A helical surface that mixes exposed hydrophobic side chains with arginines and carboxylates poses a double problem: a binder has to cover the greasy patches while compensating the polar groups it strips of water. Here that surface belonged to a Nif11-like leader peptide family natural product from Acidobacteriota, and the binder was a nanobody. All structures and binding changes were computed, and none was measured in the lab.

Target sequence: MSQRSVEILIGRLMTDEQFRDQFVGDRLQAIEGFLQSGYELTETEIAALRQTSTALWAEAAEQLDPRLRKASFTR

Starting nanobody: QVQLQESGGGLVQAGGSLRLSCAASGRDTNFNEMGWYRQAPGKERELVATISKRGYTYYADSVRGRFTIARDNAKNTVYLQMNSLNPEDTAVYYCNAQRDDRSTLLLYSYWGQGTQVTVSS

Co-folded model of the target and the binder:
Amino acid sequence: MSQRSVEILIGRLMTDEQFRDQFVGDRLQAIEGFLQSGYELTETEIAALRQTSTALWAEAAEQLDPRLRKASFTR
Amino acid sequence: QVQLQESGGGLVQAGGSLRLSCAASGRDTNFNEMGWYRQAPGKERELVATISKRGYTYYADSVRGRFTIARDNAKNTVYLQMNSLNPEDTAVYYCNAQRDDRSTLLLYSYWGQGTQVTVSS
Repeated sequence: MSQRSVEILIGRLMTDEQFRDQFVGDRLQAIEGFLQSGYELTETEIAALRQTSTALWAEAAEQLDPRLRKASFTR
Repeated sequence: QVQLQESGGGLVQAGGSLRLSCAASGRDTNFNEMGWYRQAPGKERELVATISKRGYTYYADSVRGRFTIARDNAKNTVYLQMNSLNPEDTAVYYCNAQRDDRSTLLLYSYWGQGTQVTVSS
């Protein structure tokens, strides 16, 4: 269950810009809200999520879907 | 740049209490999160407690109910009140502060020098 929860959270970080903004705004609040939705995370998983730069997920999301690139819009 | 200064460590008997403080100074001290980690001899450093700028907290299971983290944003200072101490709490306690940069999405993390806490049986 915790592995599936991690996959869901990372998937949201990669594909959901609003969730990424919430995560950057307050990681503990974002993680708490995720847990309150019924997902399970271990202490090790929480530590890893707290320590990883959000830029990693933003770059990965752009590789999957170019429409997610925030800085790539041309005029 | 950023310096974290811990204080309040020392020797205490089992069942006793200590209060750790960590003051941040320097540039860019608007941290999203401040907290405490600890490392006992021969073990990996582990999270003890953290608190966000807005007051959301997280505690390791081993300390939940015994330790309380608090933060004074005006002083850029985080505190750890440690009650009901036992010998397994003996470790070097490190202050940590993190800043998420909204423009770069990079996470900047800073560490103190550590303060020794020793709990005698």

Numbering is sequential along each chain, and residues are the nanobody's unless marked as the target's. In the starting model, E33 formed a salt bridge with target R50, CDR2 covered target L28, and CDR3 ran along target S53 to A55. Each variant was compared with the reference, the best design up to that point.

Under T50P, R54K, D100E and T104S, predicted affinity for the target went up. In CDR3, the longer E100 left target V24, kept the salt bridge to target R27 and added hydrogen bonds to target T54, a plausible source of the gain. S104 stayed peripheral. In CDR2, P50 preserved the packing against target L28 and R50, while K54 lost a hydrogen bond to target Q29. All four substitutions were carried forward.

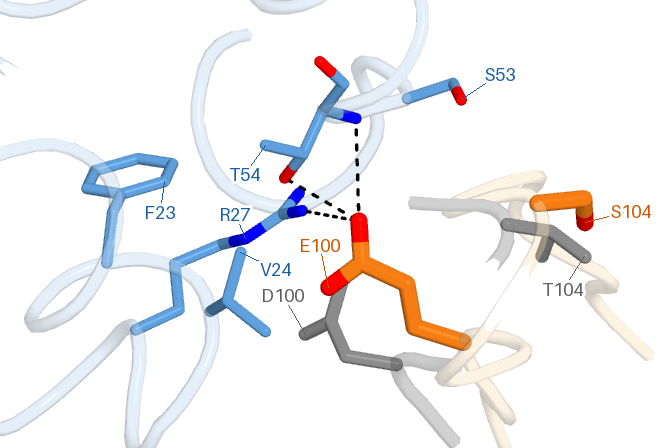
D100E and T104S near target R27 and T54, with old side chains gray, new ones orange and target residues blue. The close-ups each come from a single predicted structure, whose polar contacts are dashed; the discussion ignores those that don't recur across predictions.

Y58V with Q98L was predicted to be favorable for binding. The CDR2 tyrosine had rested on target I46 alone, whereas valine also met target E32 and L35, suggesting that a compact side chain let the surfaces settle closer. In CDR3, L98 gave up hydrogen bonds to target R50 but still lay against it. This variant became the reference.

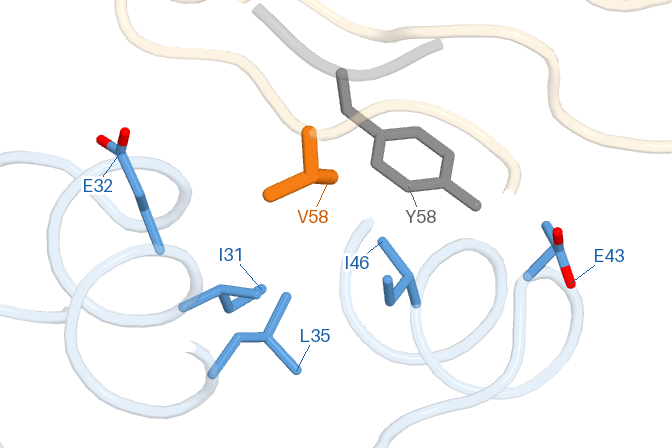
Y58V beside target E32, L35 and I46.

When K54G, V58Y, L98G and S109D were modeled, the complex was destabilized. The restored tyrosine traded target E32 and L35 for target E43, and G98, lacking a side chain, lost the packing on target R50. Either change could have contributed, while positions 54 and 109 had little or no contact throughout.

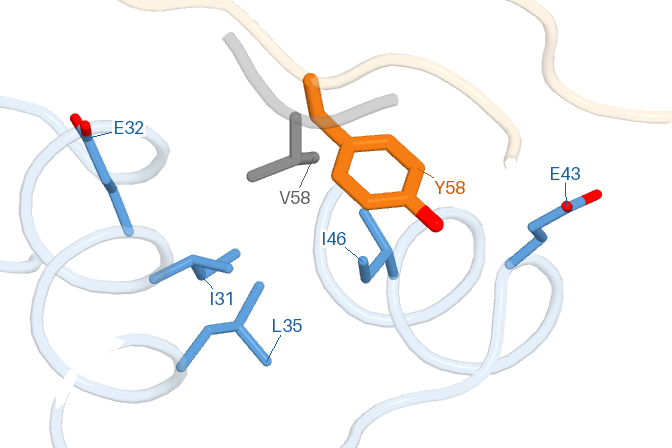
V58Y among target E32, L35, E43 and I46.

With P50Q, N96V and L98N in place, predicted binding fell sharply. Each substitution withdrew something from target R50: Q50 stopped packing against it, V96 in CDR3 could not accept its hydrogen bond, and N98 only grazed it. E33 and framework Y37 also lost their bonds to this arginine, so the failure of that network was a likely cause.

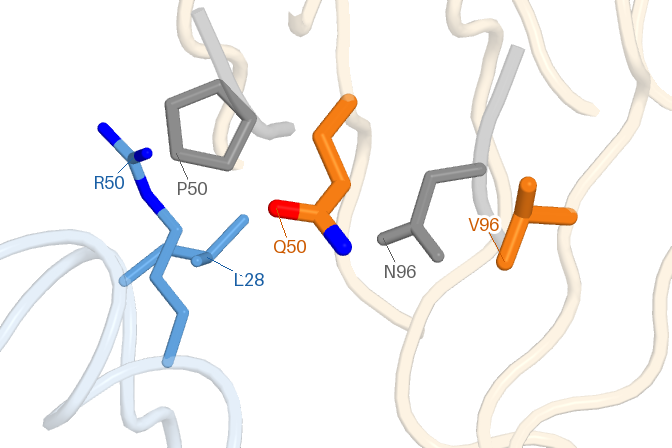
P50Q and N96V with target L28 and R50.

Under V58Y and E100D, computed affinity went down steeply. Y58 retained only target I46, and the shorter D100 abandoned target S53 and T54 for target V24 and R27. Its new salt bridge apparently did not repay the losses, although the two reversions could not be judged separately.

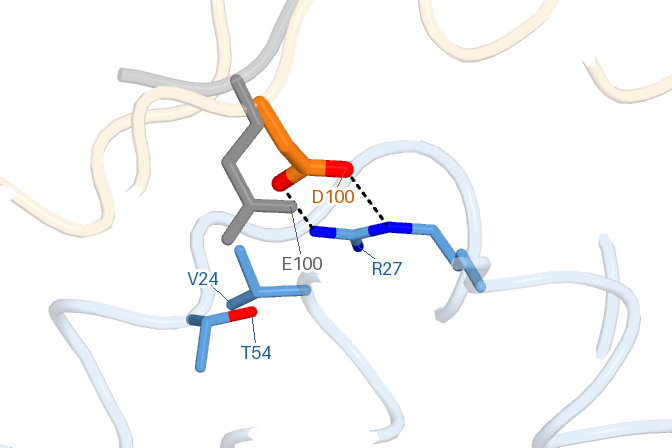
E100D near target V24, R27 and T54, with the old binder laid onto the new pose.

The combination of P50Y, I51E and L105V was predicted to be strongly unfavorable for binding. P50 had sat against target L28 and R50, I51 in CDR2 had brushed target L28, and L105 in CDR3 had covered target A55. The variant could not be placed reliably on the target, so there were no new contacts to explain the result.

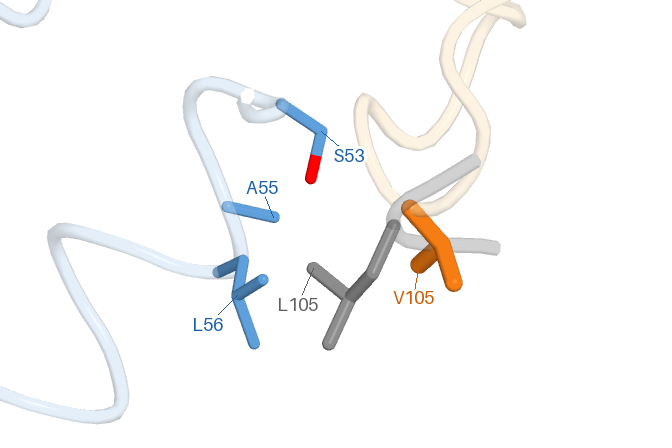
L105V with target S53, A55 and L56.

When E33D, S52R and Y56F were modeled, the complex was greatly destabilized. In CDR1, the shorter D33 still paired with target R50 but no longer with target R27. In CDR2, F56 lacked the hydroxyl for bonding to target Q29, and R52 replaced serine's hydrogen bond to target D26 with salt bridges to target D26 and E32. The added charge pairs did not rescue the set, perhaps because arginine's bulk disturbed the fit.

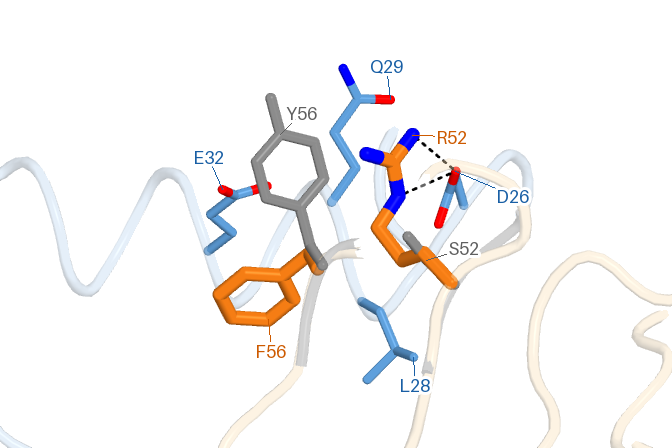
S52R and Y56F near target D26, Q29 and E32, with the old binder laid onto the new pose.

With S52F and R102T in place, expected binding dropped heavily. S52 had hydrogen-bonded to target D26, and R102 in CDR3 to target T54. No trustworthy arrangement emerged for the variant, so crowding by the phenyl ring remained a conjecture.

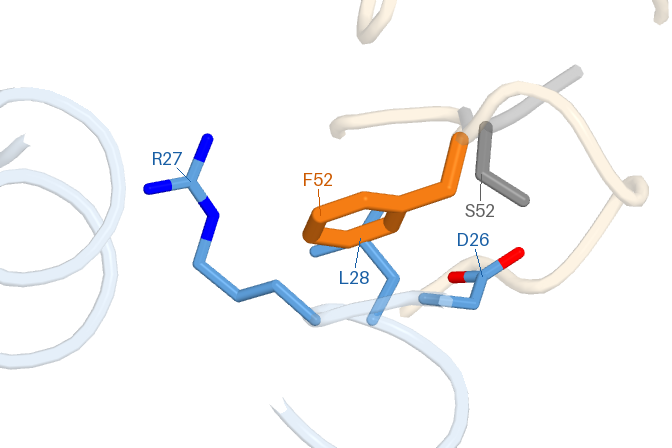
S52F near target D26 and L28, with the variant laid onto the earlier design's pose.

Under I51R and L105D, predicted affinity went far down. Position 51 still only skimmed target L28. D105 kept the backbone bond to target S53 and the contact with target A55, but brought a carboxylate near target E59. Repulsion was a reasonable explanation, though R51 might also have strained the nanobody's fold.

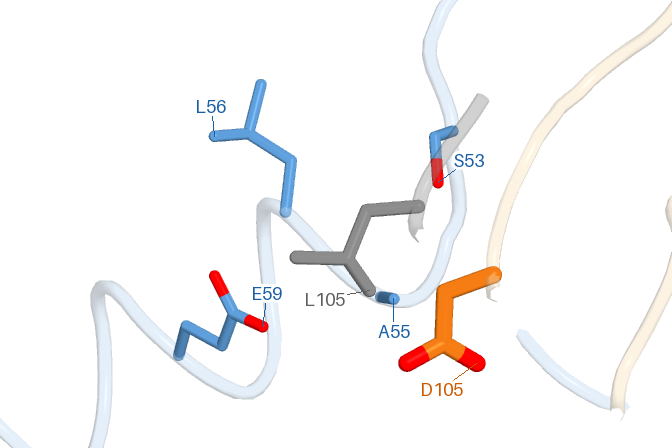
L105D beside target S53, A55 and E59.

Together, T57A, R102P and S109D were favorable for modeled binding. P102 lost arginine's hydrogen bond to target T54, and all three new residues, A57 in CDR2 and the others in CDR3, hardly met the target. Their own contacts did not explain the gain. Proline may have shaped the loop, since E100 regained its salt bridge to target R27. This variant became the reference.

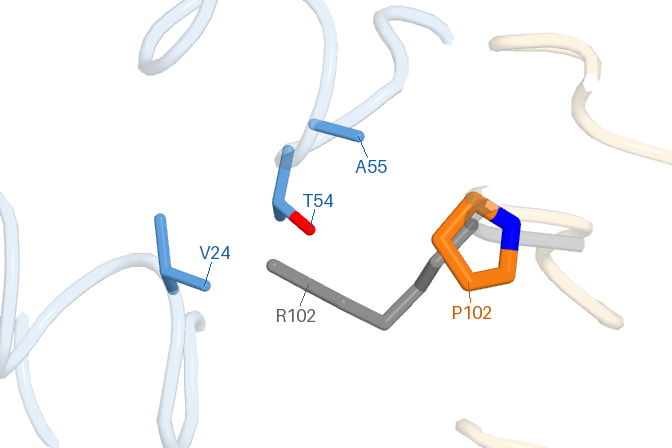
R102P near target V24, T54 and A55.

When S103G and L107Q were modeled in CDR3, the complex was stabilized. L107 had simply leaned on target Q51, whereas Q107 hydrogen-bonded to target R27 and the backbone of target R50 and lay against target S53. An amide, which both donates and accepts hydrogen bonds, probably suited this polar spot. Position 103 made no lasting contact either way, and both substitutions were kept.

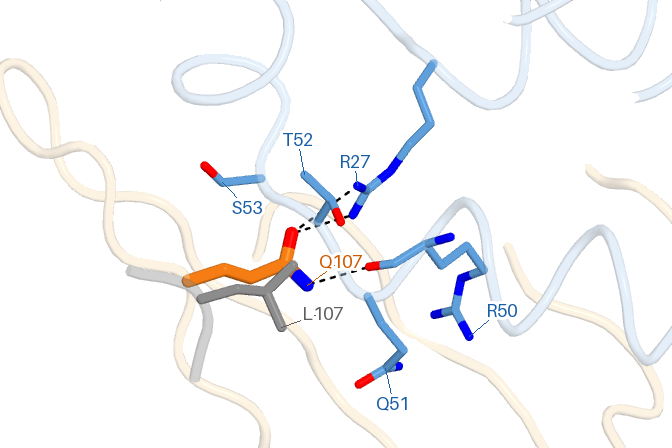
L107Q among target R27, R50, Q51 and S53.

With P50M, S52A, E100D and L105M in place, computed binding fell steeply. A52 could not hydrogen-bond to target D26, M50 left target L28, and the nanobody shifted, with framework L47 losing target I46 and A47. D100 held on to target T54 this time and M105 reproduced leucine's contacts, which pointed tentatively toward CDR2.

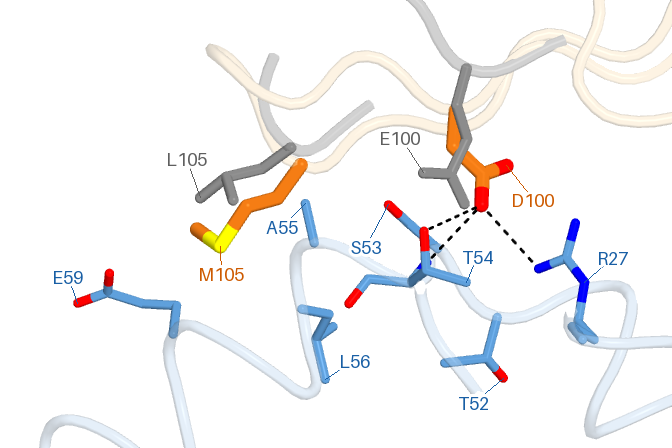
E100D and L105M with target R27, T54, A55 and E59.

Under Y56L and L105V, expected affinity went down. L56 lost the tyrosine's packing on target L28 and its hydrogen bond to target Q29. V105 still touched target A55, L56 and E59, making the missing tyrosine the likelier cause.

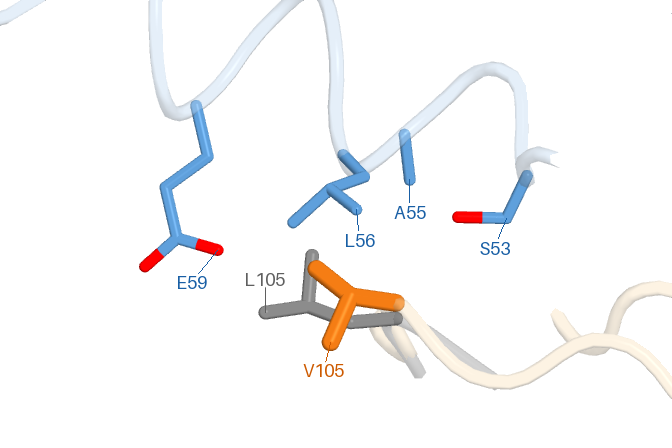
L105V beside target A55, L56 and E59.

P50M with S104T was roughly neutral for predicted binding, and the reference stood. M50 kept target R50 but released target L28, while position 104 went from marginal contact to nothing steady. Packing between position 50 and target L28 therefore seemed dispensable.

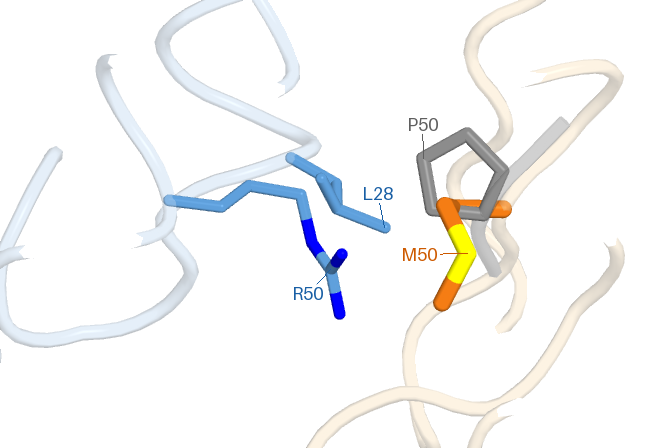
P50M with target L28 and R50.

When P50T, V58Y and Q107L were modeled, the complex was strongly destabilized. L107 lay along target Q51 to S53 but could not replace glutamine's hydrogen bonds. Y58 rested on target I46 where valine had lightly brushed a wider patch, and T50 lost target L28. The result fitted the earlier preferences at 58 and 107 without isolating either.

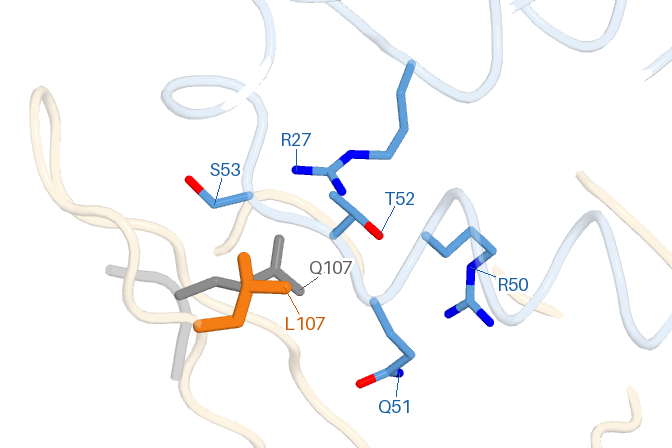
Q107L among target R27, R50, Q51 and S53.

With E100N and L106M in place, predicted binding fell. The shorter, neutral N100 lost the hydrogen bonds to target T54, the probable cost, while position 106 in CDR3 stayed at the fringe of target S53.

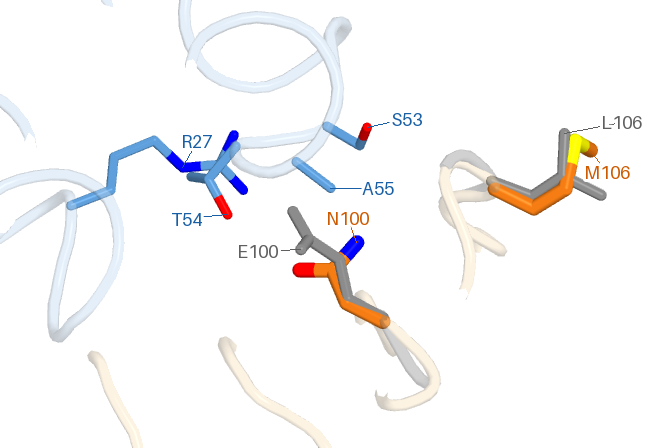
E100N and L106M near target R27, S53 and T54.

The best design overall was the reference established by S103G and L107Q, which also carried T50P, R54K, T57A, Y58V, Q98L, D100E, R102P, T104S and S109D. It was predicted to bind far better than the start, with a confidently modeled interface.

Its sequence: QVQLQESGGGLVQAGGSLRLSCAASGRDTNFNEMGWYRQAPGKERELVAPISKKGYAVYADSVRGRFTIARDNAKNTVYLQMNSLNPEDTAVYYCNALREDPGSLLQYDYWGQGTQVTVSS

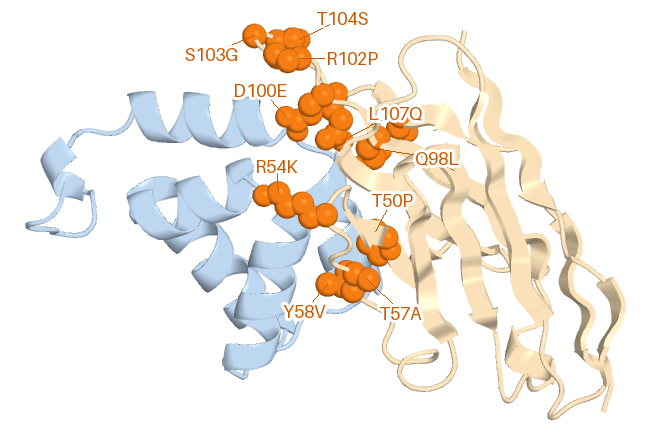
The final complex, with the target pale blue, the binder pale orange and side chains that differ from the start as orange spheres.

The predictions favored a binder that surrounded target R50, with E33 supplying a charge that also reached target R27, Y37 and N96 supplying hydrogen bonds, and L47, P50 and L98 supplying packing. In CDR2 they favored a small hydroxyl at 52 for target D26, tyrosine at 56 for target L28 and Q29, and compact valine at 58. In CDR3 they favored glutamate at 100 for target T54, leucine at 105 over target A55, and glutamine at 107 between target R27 and the backbone of target R50.

Because substitutions came in groups, these preferences were inferences, as were the things to avoid: bulk at 52 or 58, shorter side chains at 33 or 100, an acid at 105 beside target E59, and changes that stripped target R50 of its polar partners.